Nanobody changes against a Required for excision 1-B domain-containing protein

The site posed a problem of mixed chemistry: a largely helical surface where hydrophobic side chains lay among glutamines, a histidine and charged groups. A binder had to cover the nonpolar parts without stranding the polar ones. The target was Required for excision 1-B domain-containing protein from Euteleostomi, possibly a single domain of it, and the binder was a 113-residue nanobody. All structures and binding effects described here were computed predictions, not measurements.

Target sequence: MTGEAVRELLQRLRALQSERVETYRLFEEGHRAYLSSAPRYDFPRYRQLVHEVTVAFSGISREVLDIAGRLRDELGRPDLAQHLARLQEREQEKLQLTAQLQLARQQAQEQPEVDTHQQEVQELKHK

Starting nanobody: DVQLQASGGGSVQAGGSLRLSCVASQNISSFDELGWYRQVPGSQRERVALILDTITVYAGSVEGRFTISRDNAKNSIYLQMNNLKPEDSAVYYCRAVDKNDYWGQGTQVTVSS

Predicted structure:
């Protein structure tokens, strides 16, 4: 029945969101390793980390969009599909802000004599 | 081997706008980094705006005022610079990175108060 199908899709969504949480943990861990590599910062390794995170997020996002489509088109739940669309927007914004904050912290640590970098970090924390 | 040709620099008054362009000699769709950096004499080159895969990031001093973009069909990277300030005056360099590191020749931006 449609109720069980909806429940199964929502269970898959929870699993996908757990994958996002783990991906963010790995992103922060790799960024911390970058910051700890002073004074020889390895930006190419950080760039590879960003690539791996974006590939993982693209895979997750594709599955979420598939779930939203099935809720809307097959199960008569456009209300749930709309919630997922808003979730996707927030997740994309969070990824951009996470990367932006990481870059600001890199600049602040790489160029500690430039006071505006610390101000930039504080401003990004309030977003 | 990739050649990058930067253009669009010039002199403007504070509050003005400029659009920088960077044309690559080959396809740019698979680079790990595309971006703009800037340098004031006596200082190190600083990151201004980067495309890292699907993420765009900006230096805090330009966030909200500058927009990086690309057009893969034209092998081009752009930097739209709005509400320019005298501290934005610098030589702007485009960059593309895959296994190799490629830089444009630079284009001067001068913002007068």

Residues are numbered sequentially along each chain, not by an antibody scheme. Each step was made from, and compared with, the best design so far, called the reference.

Step 1. Serine in place of the binder's Leu52 and phenylalanine in place of its Tyr58, both in CDR2, were computed to be very unfavorable. Leu52 had rested against target Val50, and the backbone of Tyr58 had hydrogen-bonded to target Gln100. The variant could not be placed reliably. Serine offers little to a hydrophobic partner, but the two changes were not separated.

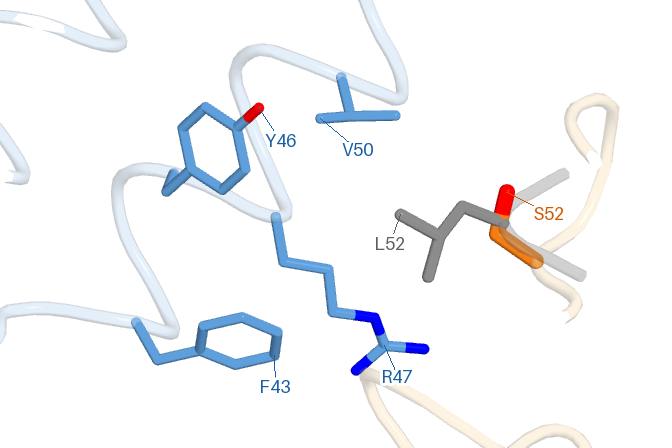
Serine in place of Leu52 near target Phe43, Tyr46, Arg47 and Val50, with the old side chain gray, the new one orange and target residues blue. Only one of the repeated predictions is pictured each time, with dashes for its possible hydrogen bonds; the description keeps to bonds found in a majority of the models.

Step 2. The binder took aspartate in place of Glu33 (CDR1), tyrosine in place of Leu50 and arginine in place of Leu52 (both CDR2), and was far inferior by the score. No dependable complex emerged. Glu33 had formed a salt bridge with target Arg47, while the leucines had covered target Phe43 and Val50. A shorter acid, a bulkier ring or a charge on that patch could each have been responsible.

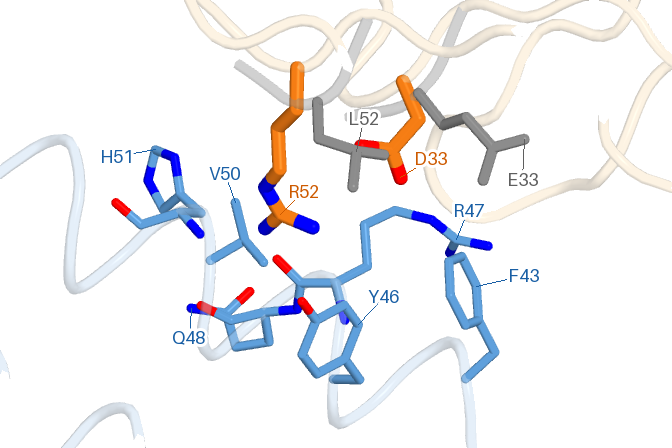
Arginine in place of Leu52 and aspartate in place of Glu33, laid onto the earlier pose near target Phe43, Arg47, Val50 and His51.

Step 3. With arginine in place of binder Thr54 (CDR2), threonine in place of Tyr58 and lysine in place of Arg95 (CDR3), the predicted effect was strongly negative. Binder Thr54 had only grazed target Thr54 and Gln96. Arg95 had sat near the like-charged target Arg47, and lysine retained that charge. The binding arrangement became uncertain, leaving no contacts from which to judge the cause.

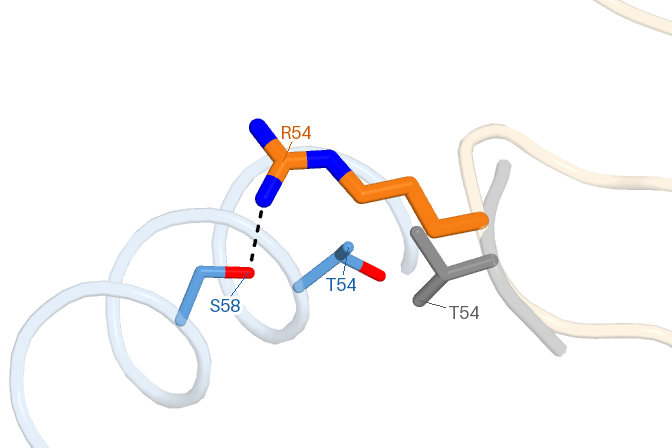
Arginine in place of binder Thr54, with target Thr54 and Ser58.

Step 4. Phenylalanine in place of the binder's Asp32 (CDR1) and methionine in place of its Ile55 (CDR2) made the modelled interaction weaker. Asp32 had touched target Arg47, and the ring also reached Phe43, Tyr46 and Val50. Methionine, however, kept only target Leu95, where isoleucine had also met Thr54, Gln96 and Ala99. The binder shifted, breaking the salt bridges from its Glu33 to target Arg47 and from its framework Arg47 to target Glu110. These losses probably outweighed the new contacts.

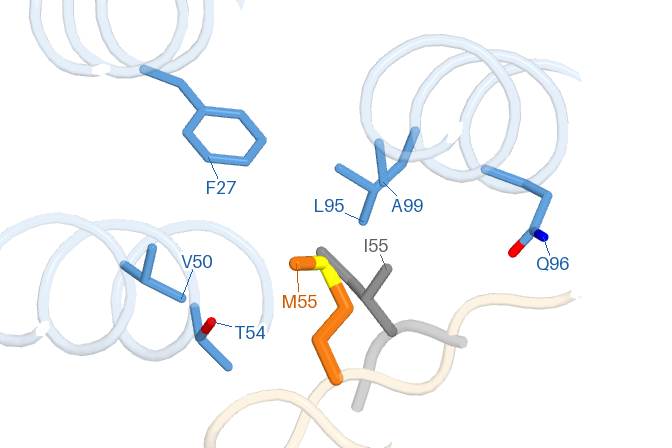
Methionine in place of Ile55, with target Thr54, Leu95, Gln96 and Ala99.

Step 5. Glutamate in place of binder Leu52, alone, was computed to be highly unfavorable. The leucine's contact with target Val50 gave way to a complex too uncertain to interpret. A carboxylate is costly to remove from water, and a valine neighbor would offer it no compensation.

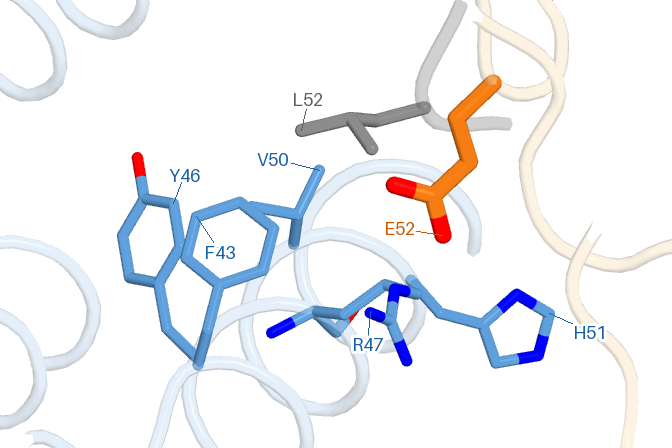
Glutamate in place of Leu52, laid onto the earlier pose near target Phe43, Arg47 and Val50.

Step 6. The modelled interaction became much weaker with isoleucine in place of the binder's Asp53 (CDR2). Aspartate had hydrogen-bonded to target His51 and Thr54. Isoleucine lay against both but could bond to neither, which likely explained the loss. A new hydrogen bond from binder Glu63 to target Gln100 did not make up for it.

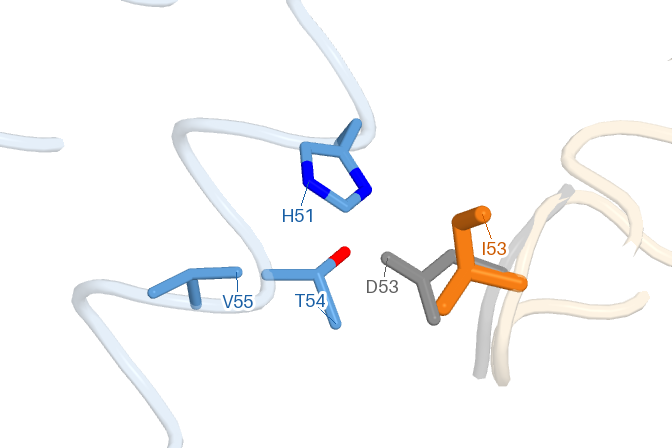
Isoleucine in place of Asp53, with target His51, Thr54 and Val55.

Step 7. Glutamine in place of binder Asp32, with phenylalanine in place of Thr56 (CDR2), was superior by the score. The longer, neutral Gln32 still touched target Arg47, and added contact with His51 and a hydrogen bond to Gln48. Position 56 kept its backbone hydrogen bond to target Gln96, and binder Asp53 settled against His51. Neither change could be credited alone, and both entered the new reference.

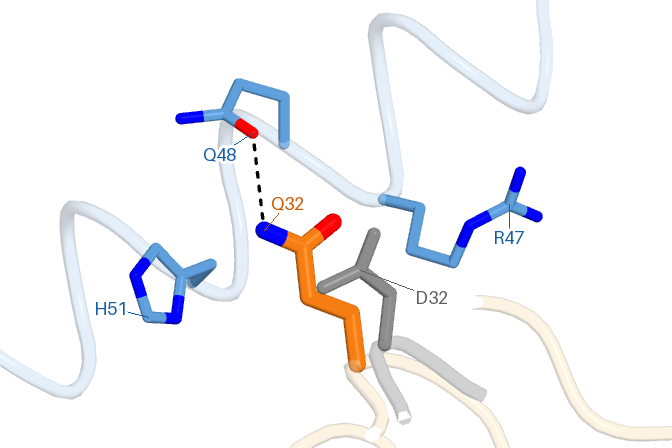
Glutamine in place of Asp32, with target Arg47, Gln48 and His51.

Step 8. Tryptophan in place of binder Ile55 had a large negative predicted effect. Isoleucine had nestled among target Leu95, Gln96 and Ala99, whereas the variant found no trustworthy placement. The rigid indole was probably too large for that space.

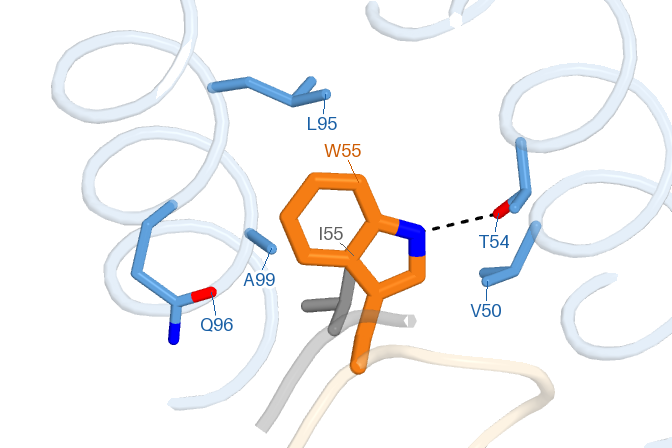
Tryptophan in place of Ile55, with target Thr54, Leu95, Gln96 and Ala99.

Step 9. Tyrosine in place of the binder's Asp53 and leucine in place of its Tyr58 gave a design inferior by the score. Tyr53 lay against target His51 and Thr54 but lacked aspartate's hydrogen bond to His51. Binder Gln32 also lost its hold on target Gln48 and His51. Position 58 only brushed the target before and after, so the visible damage centered on His51.

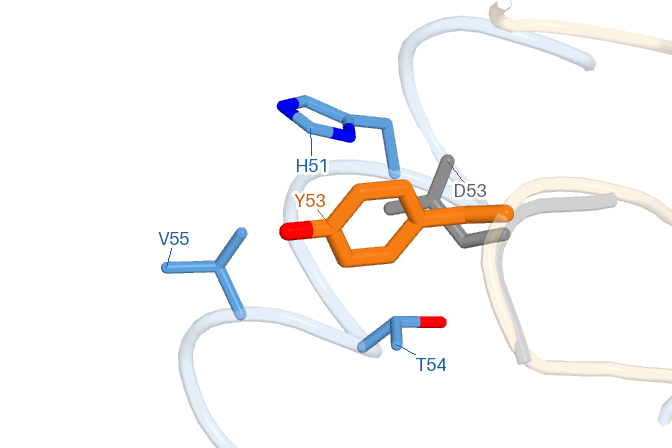
Tyrosine in place of Asp53, with target His51, Thr54 and Val55.

Step 10. Three CDR2 changes, leucine in place of Asp53, serine in place of Thr54 and isoleucine in place of Tyr58, were together computed to be very unfavorable. No credible complex was obtained. Leucine could not reproduce the hydrogen bond to target His51, echoing step 6, though serine also dropped a methyl group from a residue touching target Thr54.

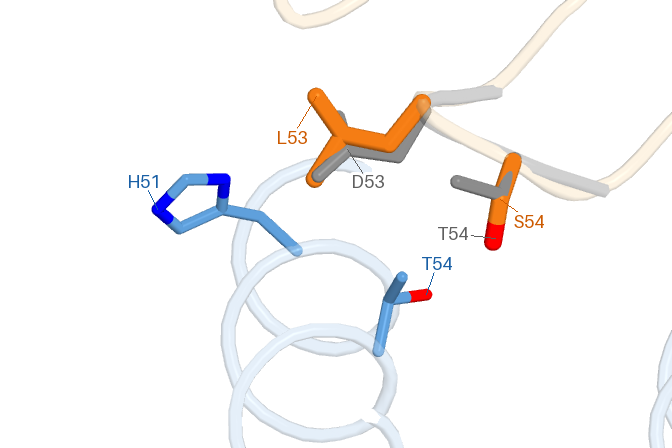
Leucine in place of Asp53 and serine in place of binder Thr54, with target His51 and Thr54.

Step 11. For tyrosine in place of binder Asp53 by itself, the predicted effect was negative. Like aspartate, it hydrogen-bonded to target His51 and touched both His51 and Thr54, so the contacts did not explain the decline. Aspartate's small size or its charge may have mattered beyond the hydrogen bond.

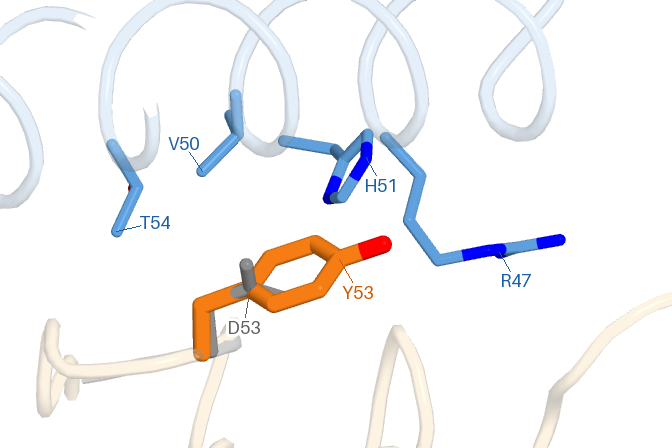
Tyrosine in place of Asp53, with target Arg47, Val50, His51 and Thr54.

Step 12. The modelled interaction grew stronger with leucine in place of binder Ile55. Both isomers met target Leu95 and Ala99, but leucine leaned toward target Thr54 where isoleucine had touched Gln96. With size and hydrophobicity essentially equal, moving the branch point presumably improved the fit. This design became the reference.

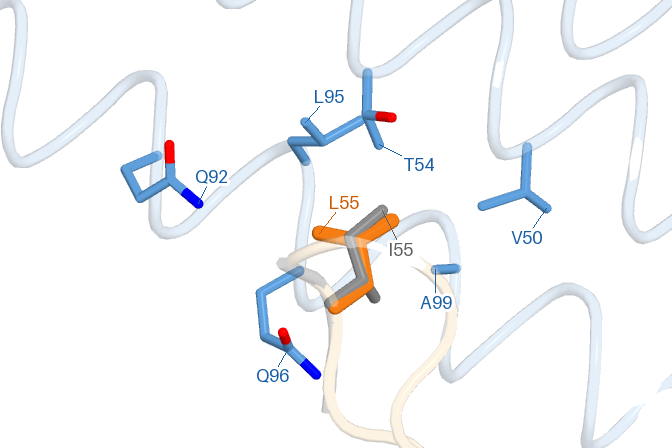
Leucine in place of Ile55, with target Thr54, Leu95, Gln96 and Ala99.

Step 13. Phenylalanine in place of binder Tyr58 was about level by the score and was not kept. The backbone hydrogen bond to target Gln100 survived. Binder Gly60 gained a backbone bond to target Gln107, while binder Val57 lost contact with Gln100. The hydroxyl appeared dispensable, which pointed to serine as the likelier cause in step 1.

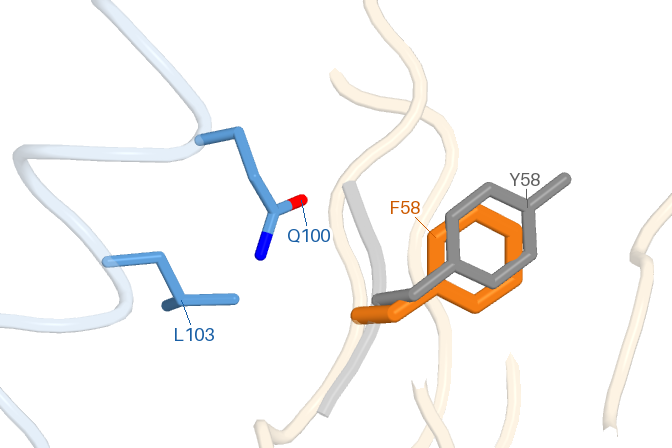
Phenylalanine in place of Tyr58, with target Gln100 and Leu103.

Step 14. Isoleucine in place of Leu52, leucine in place of Val57 and valine in place of Tyr58, all in CDR2, were computed to be favorable. Ile52 kept target Val50 but released Arg47, Leu57 kept Ala99 and Gln100 but released Leu103, and Val58 retained the backbone bond to Gln100. In the framework, Glu46 gained a hydrogen bond to target Gln111, and Gly60 and Ser61 gained backbone bonds to Gln107. Binder Gln32 lost its contacts. Closer seating of the framework may have produced the gain, and all three changes passed into the reference as a set.

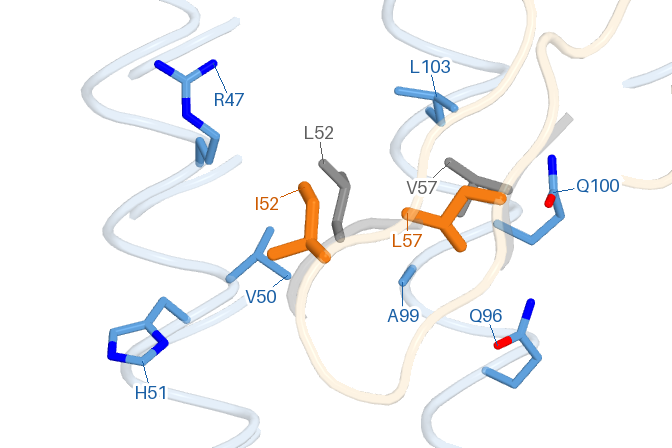
Leucine in place of Val57 and isoleucine in place of Leu52, with target Val50, Ala99, Gln100 and Leu103.

Step 15. Tryptophan in place of binder Ile52 weakened the modelled interaction. The indole spread beyond target Val50 to Phe43, Tyr46 and Arg47. Binder Leu50 lost target Phe43, however, and the bonds from binder Glu46 to Gln111 and from Gly60 to Gln107 disappeared. Despite small gains at binder Gln32 and Leu57, the ring seemed to unsettle more than it added.

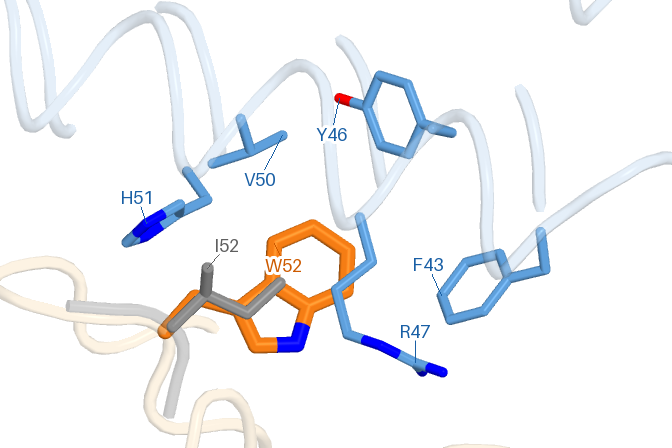
Tryptophan in place of Ile52, with target Phe43, Tyr46, Arg47 and Val50.

Step 16. With isoleucine in place of both binder Thr54 and Val97 (CDR3), the design was inferior by the score. Ile54 pressed more firmly on target Thr54, but Ile97 scarcely reached target Arg47, which valine had touched fully. Hydrogen bonds from binder Glu46 to target Gln111 and from Ser61 to Gln107 were lost, suggesting that added bulk had disturbed the framework's seating.

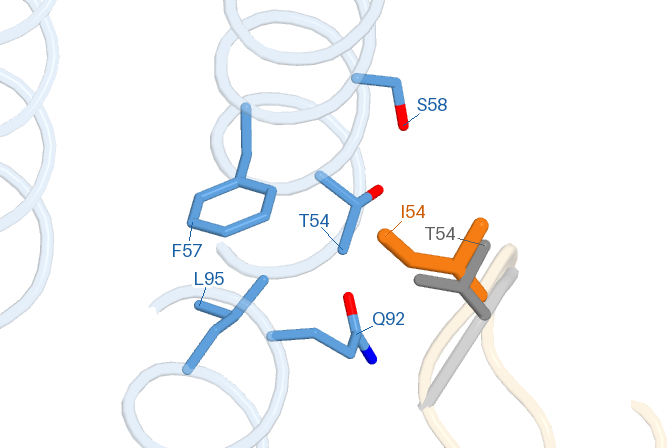
Isoleucine in place of binder Thr54, with target Thr54, Phe57, Ser58, Gln92 and Leu95.

Step 17. The predicted effect of isoleucine in place of binder Phe56 was strongly negative. Its backbone bond to target Gln96 persisted, and binder Gln32 regained target Gln48. Yet binder Asp53 lost its hydrogen bond to target Thr54, Leu55 lost contact with the same residue, and Leu57 left Gln100. Phenylalanine may have supported the shape of CDR2, an indirect role that the contacts could not confirm.

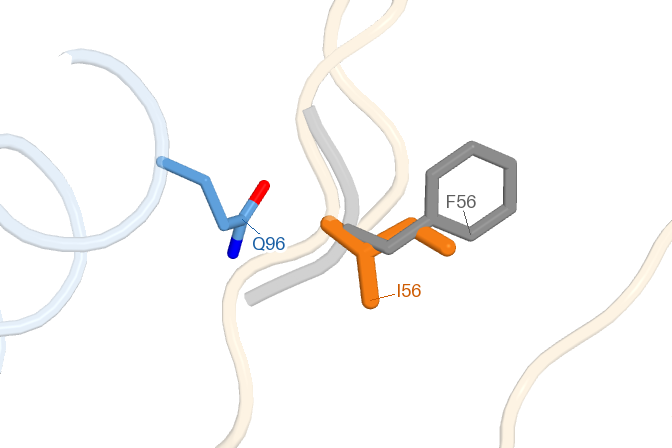
Isoleucine in place of Phe56, with target Gln96.

The best design came from step 14 and carried Gln32, Ile52, Leu55, Phe56, Leu57 and Val58. It was far superior to the start by the score, and its interface was predicted with confidence.

Final nanobody: DVQLQASGGGSVQAGGSLRLSCVASQNISSFQELGWYRQVPGSQRERVALIIDTLFLVAGSVEGRFTISRDNAKNSIYLQMNNLKPEDSAVYYCRAVDKNDYWGQGTQVTVSS

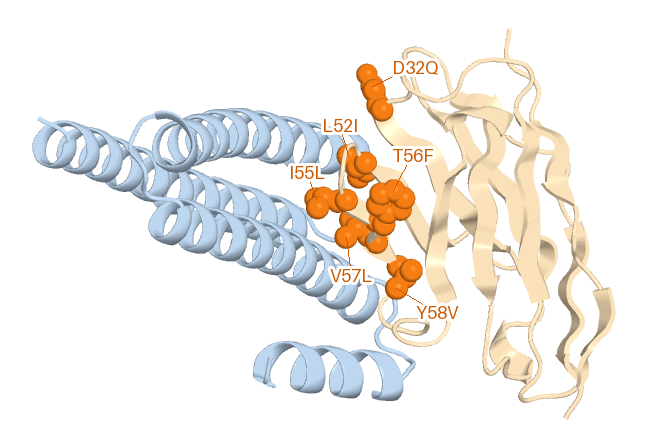
The whole final complex, with the target pale blue, the binder pale orange and side chains that differ from the start as orange spheres.

Against this target, the predictions favored an interface carried by CDR2, with medium-sized aliphatic side chains on the hydrophobic patches. These were isoleucine or leucine at binder position 52 against target Val50, leucine at 55 against Thr54 and Leu95, Leu50 against Phe43 and Leu103, and Leu57 against Ala99 and Gln100. Position 53 did best with aspartate facing target His51 and Thr54. Binder positions 56 and 58 bonded to target Gln96 and Gln100 through their backbones, yet 56 preferred phenylalanine to isoleucine, while 58 accepted tyrosine, phenylalanine or, alongside other changes, valine.

Around that core, the best model kept salt bridges from binder Glu33 to target Arg47 and from binder Arg47 to target Glu110, plus framework hydrogen bonds to target Gln107 and Gln111. The predictions argued against charged or small polar residues at 52, tryptophan at 52 or 55, hydrophobic or aromatic replacements for Asp53, and bulk that gained local contact at the expense of these surrounding polar bonds.